Designing a minibinder against an ankyrin repeat protein from Cardinium

The site posed a problem of mixed chemistry. Its helices carried greasy alanine, valine, leucine and phenylalanine side chains, while the neighboring loops presented acids, amides and backbone groups. A binder had to cover the first kind of surface without stranding polar groups on the second. The target was an ankyrin repeat domain-containing protein from the Cardinium endosymbiont of Dermatophagoides farinae.

Target sequence: MMGAVGYNNEPAVEFVLTRAPEVDLKDSNGQTALIMAVHGDIDERIVKHLLDHDADPCIKDKSQNTARFYAEEENNKKPSEKVSSVIAMLDTAIAERYPKTKKCPEA

Starting binder, 70 residues: SSELAEILEANPRHSAMSLIIALMILKLQEGSQSKDYQELLAFARKQAKKMGEKDSKKLRKAIKDFVASN

Structure prediction before any mutation:
Amino acid sequence: MMGAVGYNNEPAVEFVLTRAPEVDLKDSNGQTALIMAVHGDIDERIVKHLLDHDADPCIKDKSQNTARFYAEEENNKKPSEKVSSVIAMLDTAIAERYPKTKKCPEA
Amino acid sequence: SSELAEILEANPRHSAMSLIIALMILKLQEGSQSKDYQELLAFARKQAKKMGEKDSKKLRKAIKDFVASN
């Protein structure tokens, strides 16, 4: 089997995603795994794994905020190329889901 | 279960974020009584013991906060 360097950087996350048909389940705060992944110490590899498994970047938590909102908030607090890259990945995924508007549907 | 253990043993370094996200997914999909969830939780706690003091404390706090809020 060909090595998956760069694909499977986080094998525990990949294992659970491969066996989890519902990547967009919400916790008690309405947060999905994608929303959780952009809080605090962001890891762009985890965000990529989630998006590659069709995580919906437009889901809103109980505060009516998307993953992009929290990534932007983190970038405003502590700017970094890592967080900017995550925002770009989210924007790409949004544009793929909604190619005409390139924006999440309004509430 | 034993498949998850083999993957974890083969890849001993995991970021705190990756462990928390995997725990969240397992809990939401299978519940906190899931064998895979309990195995991953035990692994995360074991990894924290192998880290330097500051990193260990941070990971243990992240695990504790996750368990308390879920």

All structures and outcomes described here came from computation, and none was measured in an experiment. At the start, the binder's first helix lay against target Pro11 and Phe15, and its second ran across a surface that included target Val13, Val16, Ala33 and Met36. Each step made one or more swaps in the incumbent, the best design up to that point, and was compared with it.

The first step was A22M, in the binder's second helix, where the alanine touched target Ala12 and Val13. The swap was predicted to stabilize the complex and was carried forward. Methionine kept those neighbors and reached target Val16, while binder Ile7 and Leu8 settled against target Ala12. The longer, flexible side chain probably covered this hydrophobic patch more fully, outweighing the loss of a salt bridge from binder Glu3 to target Arg19.

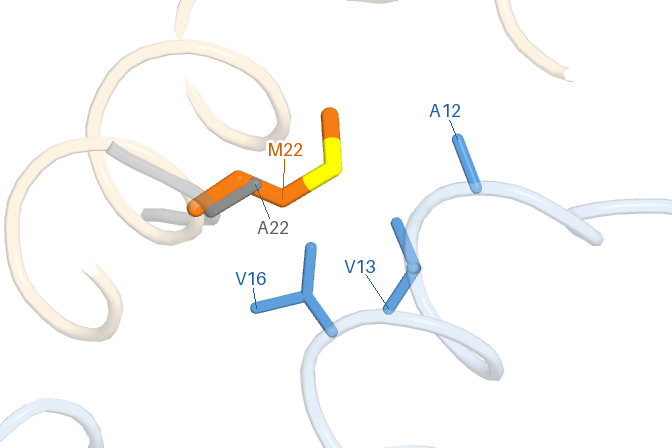
A22M beside target Ala12, Val13 and Val16, with the old side chain in gray, the new one in orange and the target's residues in blue. Each close-up shows one of several predicted models, with close polar atoms joined by dashes; a bond that most other predictions lack is treated as absent in the text.

Step two, L28R, replaced a leucine late in the second helix that rested on the target loop at Leu25, Lys26 and Asp27. It came out behind in the prediction. Arginine stayed against that loop and hydrogen-bonded to the backbone of target Lys26, but binder Met24 lost touch with target Asp27. The new bond may not have repaid the cost of drawing a charge out of water.

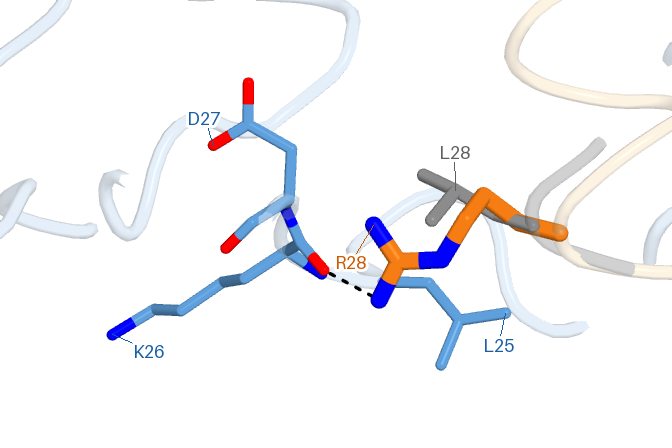
L28R with target Leu25, Lys26 and Asp27.

Next door, Q29F changed a glutamine that touched target Ala20 and hydrogen-bonded to the backbone of target Glu22. This was predicted to destabilize the complex severely. The binder could no longer be placed reliably, so there were no new contacts to read. A phenyl ring cannot make that hydrogen bond, and may also have been too bulky beside the loop.

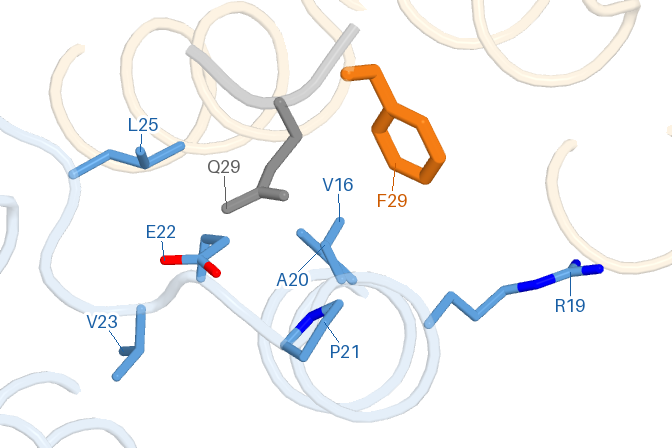
Q29F near target Val16, Arg19, Ala20, Pro21, Glu22 and Leu25.

Step four combined E3N, L8F and S18A. In the first helix, Glu3 had leaned on target Phe15 and Leu8 on target Ala12; in the second, Ser18 only grazed target Glu10, Val13 and Asp43. The combination fell behind in the prediction. Asn3 scarcely reached target Phe15, Phe8 stayed on target Ala12, and Ala18 met target Asn9. Binder Ser15 also lost its hydrogen bond to target Asp43. Weaker cover of the phenylalanine may have mattered, but the swaps could not be separated here.

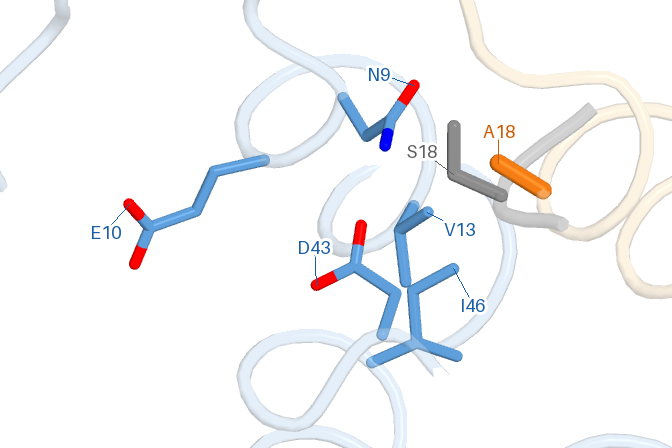
S18A among target Asn9, Glu10, Val13, Asp43 and Ile46.

I7V, M22A and M24N followed together. Binder Ile7 had touched target Pro11, Ala12 and Phe15; Met22 covered target Ala12, Val13 and Val16; and Met24, in the second helix, spanned target Asp27, Thr32, Ala33 and Met36. The prediction put this design far behind. Val7 gave up target Ala12, Ala22 gave up target Val16, and Asn24 held only target Met36. Lost hydrophobic cover was the likely cause, including the undoing of the first step, though the share of each swap was unknown.

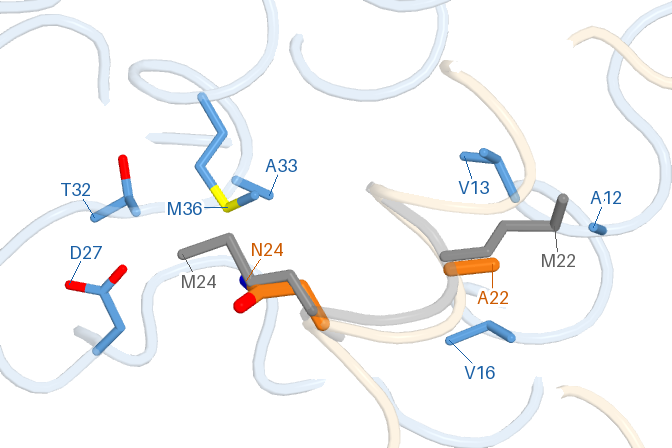
M24N and M22A with target Ala12, Val13, Val16, Asp27, Thr32, Ala33 and Met36.

Step six, I7D, changed only that isoleucine, which sat against target Pro11, Ala12 and Phe15. A large destabilization was predicted, and no dependable docked arrangement emerged. Those nonpolar neighbors offered a carboxylate little in exchange for its water, which probably explained the result.

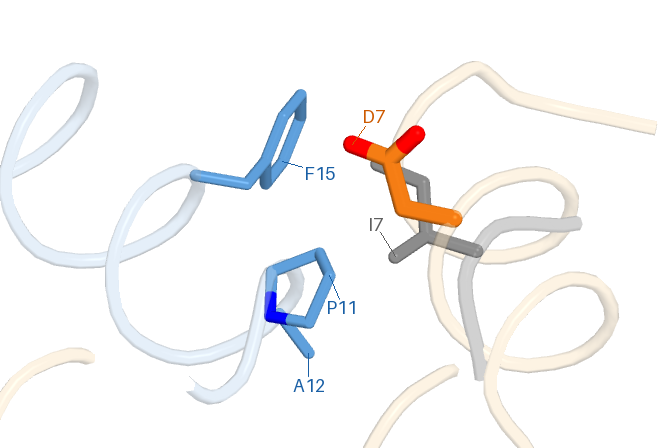
I7D with target Pro11, Ala12 and Phe15.

S18D came next, at the serine loosely bordered by target Glu10, Val13 and Asp43. The design came out far behind in the prediction. Aspartate touched target Val13 and hydrogen-bonded to target His49, but it also sat close to the negative charge of target Glu10. Repulsion in this acidic corner probably outweighed the new bond.

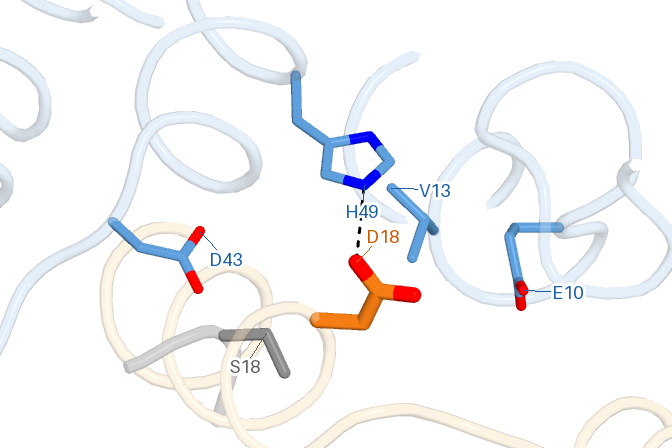
S18D with target Glu10, Val13, Asp43 and His49.

In step eight, L26A trimmed a second-helix leucine that touched target Val16. Predicted stability was essentially unchanged, and the incumbent stayed. Alanine made no lasting contact with the target. Elsewhere, binder Lys58 lost a salt bridge to target Asp41, and binder Asp55 drew near that same acid. The leucine was apparently dispensable, perhaps because binder Met22 and Ile25 also covered the valine.

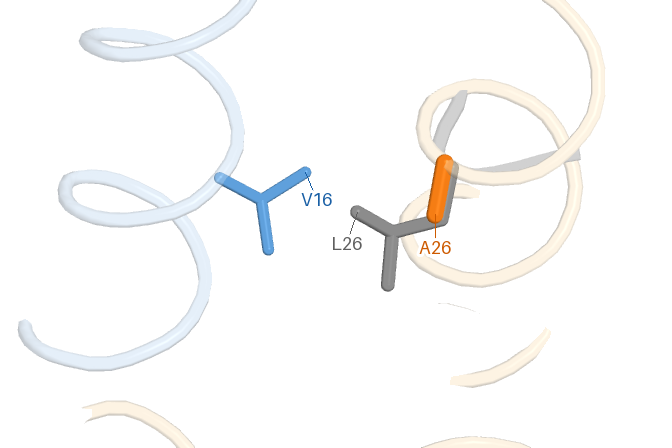
L26A beside target Val16.

I21F altered the middle of the second helix, where isoleucine nestled among target Ala33, Met36, Ala37, Ile46 and Leu50. The swap was predicted to destabilize the complex greatly. The ring kept target Ile46 and Leu50 but otherwise faced target Val13, Leu17 and His49, while binder Leu28 moved onto target Ala33 and Met36. This suggested that phenylalanine did not fit the original space and pushed the binder into a poorer position.

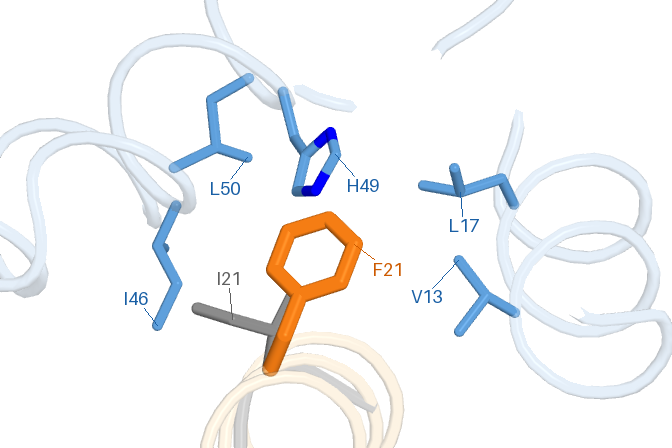
I21F with target Val13, Leu17, Ile46, His49 and Leu50, the old binder laid onto the new pose.

Step ten tried S18A by itself, at the serine that brushed target Glu10, Val13 and Asp43. It came out level in the prediction and was not kept. Alanine touched target Asn9 and Ile46, and the binder's preceding loop gained contacts with target Tyr7 and Asn8 while losing those with Pro11 and Asp43. A small, uncharged residue seemed sufficient here, which pointed to E3N, L8F or the combination as the source of step four's setback.

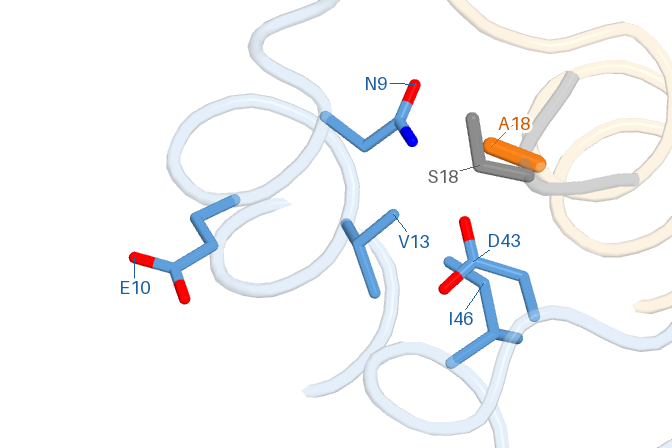
S18A with target Asn9, Glu10, Val13, Asp43 and Ile46.

M17A then shortened a methionine early in the second helix that lay against target Ala37 and Asp43. The prediction showed no appreciable change, so the incumbent held. Alanine only skimmed target Asp41 and Asp43, and binder Ile21 slipped away from target Ala33 and Leu50. The methionine apparently contributed little at this partly acidic edge.

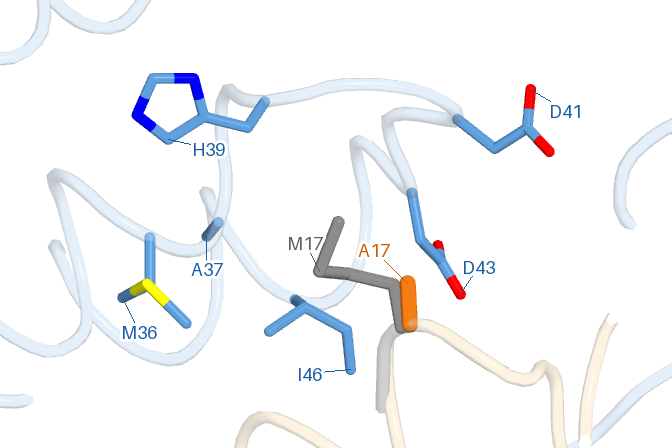
M17A near target Met36, Ala37, His39, Asp41, Asp43 and Ile46.

Step twelve, L4A, shortened a first-helix leucine that bridged target Phe15 and Val16. This design finished far behind in the prediction. Alanine still touched the phenylalanine but missed the valine, and binder Leu8 came away from target Ala12. The leucine's reach probably helped seat the whole first helix on this greasy face.

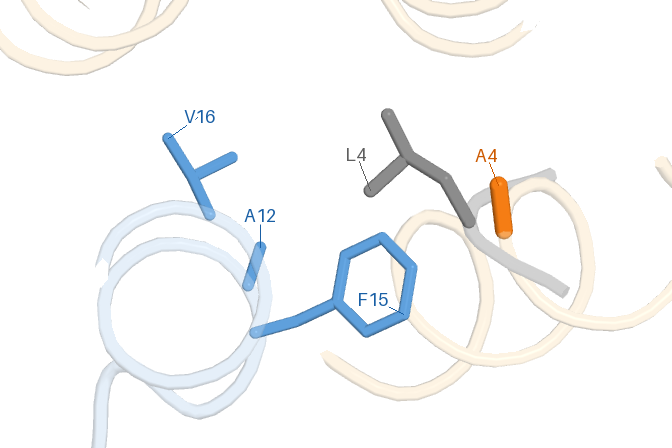
L4A with target Ala12, Phe15 and Val16.

Step thirteen brought M17K, M22A and M24Y. The methionines had touched, in order, target Ala37 and Asp43; target Ala12, Val13 and Val16; and target Asp27, Thr32, Ala33 and Met36. Together the swaps were predicted to destabilize the complex. Lys17 hydrogen-bonded to the target backbone at Met36 and His39, and Tyr24 kept the old neighbors while bonding to target Asp27 and the Gln31 backbone. Ala22 still reached its patch, but binder Ile7 and Leu8 left target Ala12. Looser packing there may have outweighed the added hydrogen bonds, although no single swap could be blamed.

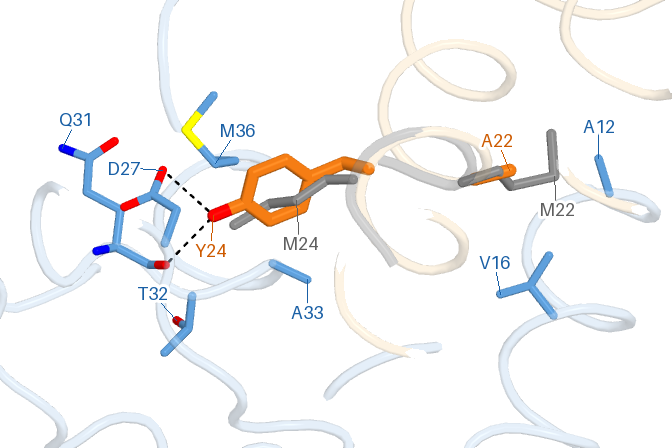
M24Y and M22A with target Ala12, Val16, Asp27, Gln31, Thr32, Ala33 and Met36.

E3P, S15N and M24N made up step fourteen. Binder Glu3 had touched target Phe15, Ser15 in the loop between the first two helices had hydrogen-bonded to target Asp43, and Met24 had stretched from target Asp27 to Met36. The variant came out behind in the prediction. Pro3 and Asn15 preserved the old interactions, while Asn24 retained only target Met36 and binder Ile21 lost target Ala33. Thinner packing may have contributed, but the contacts did not identify a responsible swap.

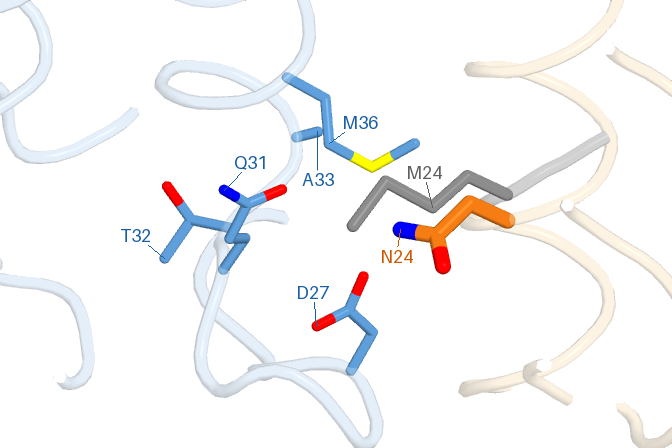
M24N with target Asp27, Gln31, Thr32, Ala33 and Met36.

Step fifteen joined L4I, L8M and S15G. Binder Leu4 had rested on target Phe15 and Val16, Leu8 on target Ala12, and Ser15 had bonded to target Asp43. A less stable complex was predicted. Ile4 missed target Val16, Met8 hardly met target Ala12, and Gly15 made no persistent contact. Any of these losses could have counted, though the missing valine contact echoed L4A and hinted that leucine's shape mattered.

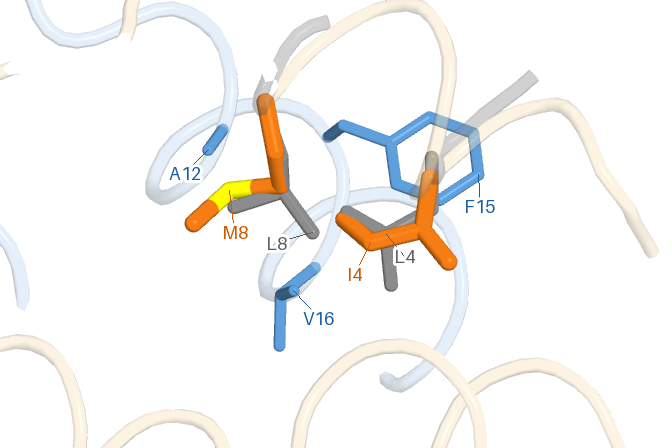
L4I and L8M with target Ala12, Phe15 and Val16.

M22N returned to the methionine lying over target Ala12, Val13 and Val16. It was predicted to destabilize the complex sharply, leaving the binder without a trustworthy position. A short polar amide was probably a poor match for side chains that offered it no hydrogen bonds, consistent with methionine's advantage over alanine on the same patch.

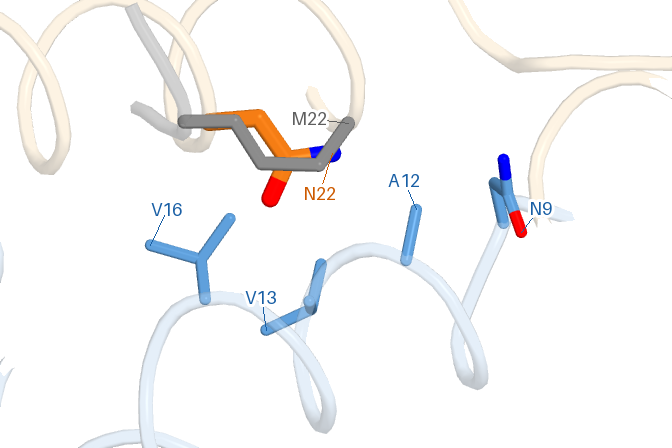
M22N near target Asn9, Ala12, Val13 and Val16.

Step seventeen combined H14Q, M24N and Q29N. The binder's loop residue His14 had only brushed target Glu10 and Ala12, Met24 had covered target Asp27, Thr32, Ala33 and Met36, and Gln29 had touched target Ala20 and bonded to the Glu22 backbone. This design came out ahead in the prediction and became the incumbent. Gln14 hydrogen-bonded to the backbone of target Asn8, binder Arg13 paired with that residue backbone to backbone, and binder Ser15 switched from target Asp43 to Asn9. Asn29 kept its predecessor's interactions and also nestled against target Pro21 and Glu22, whereas Asn24 again touched only target Met36. The polar network at the loop and the closer fit at the helix end were plausible sources of the gain. No swap was isolated, however, and M24N, also present in two losing designs, may simply have been tolerated.

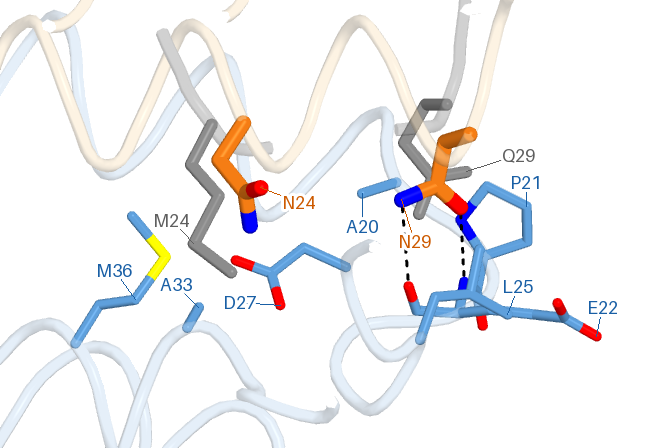
Q29N and M24N with target Ala20, Pro21, Glu22, Leu25, Asp27, Ala33 and Met36.

On the new incumbent, L28K replaced the leucine that now touched target Leu25 and Asp27. The swap fell behind in the prediction. Lysine kept target Leu25 and bonded to the Lys26 backbone, but lost Asp27 and formed no salt bridge with it. As with arginine, a backbone hydrogen bond seemed a poor trade for a compact nonpolar side chain.

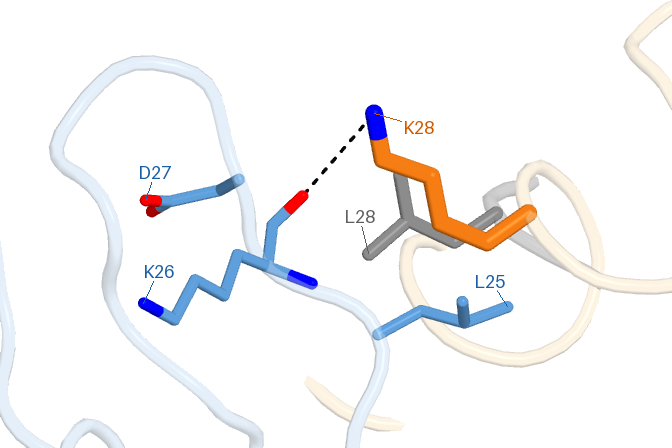
L28K with target Leu25, Lys26 and Asp27.

The best design overall was that of step seventeen, carrying H14Q, A22M, M24N and Q29N. It came out far ahead of the starting binder in the prediction, with a confidently modelled interface.

Final binder: SSELAEILEANPRQSAMSLIIMLNILKLNEGSQSKDYQELLAFARKQAKKMGEKDSKKLRKAIKDFVASN

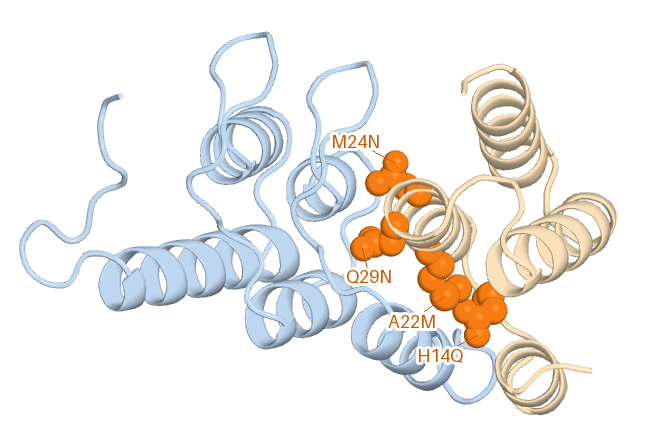
The whole final complex, with the target in pale blue, the binder in pale orange and the side chains that differ from the start as orange spheres.

For this target, the predictions favored well-fitted aliphatic side chains over its helices. Binder Leu4, Ile7 and Met22 covered the face formed by target Pro11, Ala12, Val13, Phe15 and Val16. Ile21 toward target Ala37 was preferred to phenylalanine, and Leu28 against target Leu25 to either long basic residue. Binder Ile25 also lay centrally, on target Val16, Leu17 and Ala33, but was never varied. At the rims, the favored design used hydrogen bonds, from binder residues 11 and 13 to 15 to the target stretch from Gly6 to Asn9, and from Asn29 to the backbone of target Glu22, although the individual value of these was not established. Binder positions 17, 18 and 26 each tolerated alanine, and position 24 could do without methionine in the right company.

The predictions argued against shrinking binder Leu4, placing an acid at 7 or a short amide at 22, putting a phenyl ring at 21 or 29, and bringing a negative charge from position 18 close to target Glu10. Added hydrogen bonds did not guarantee a predicted gain, and the designs that fared best kept the hydrophobic face covered while leaving polar groups to meet the target's loops.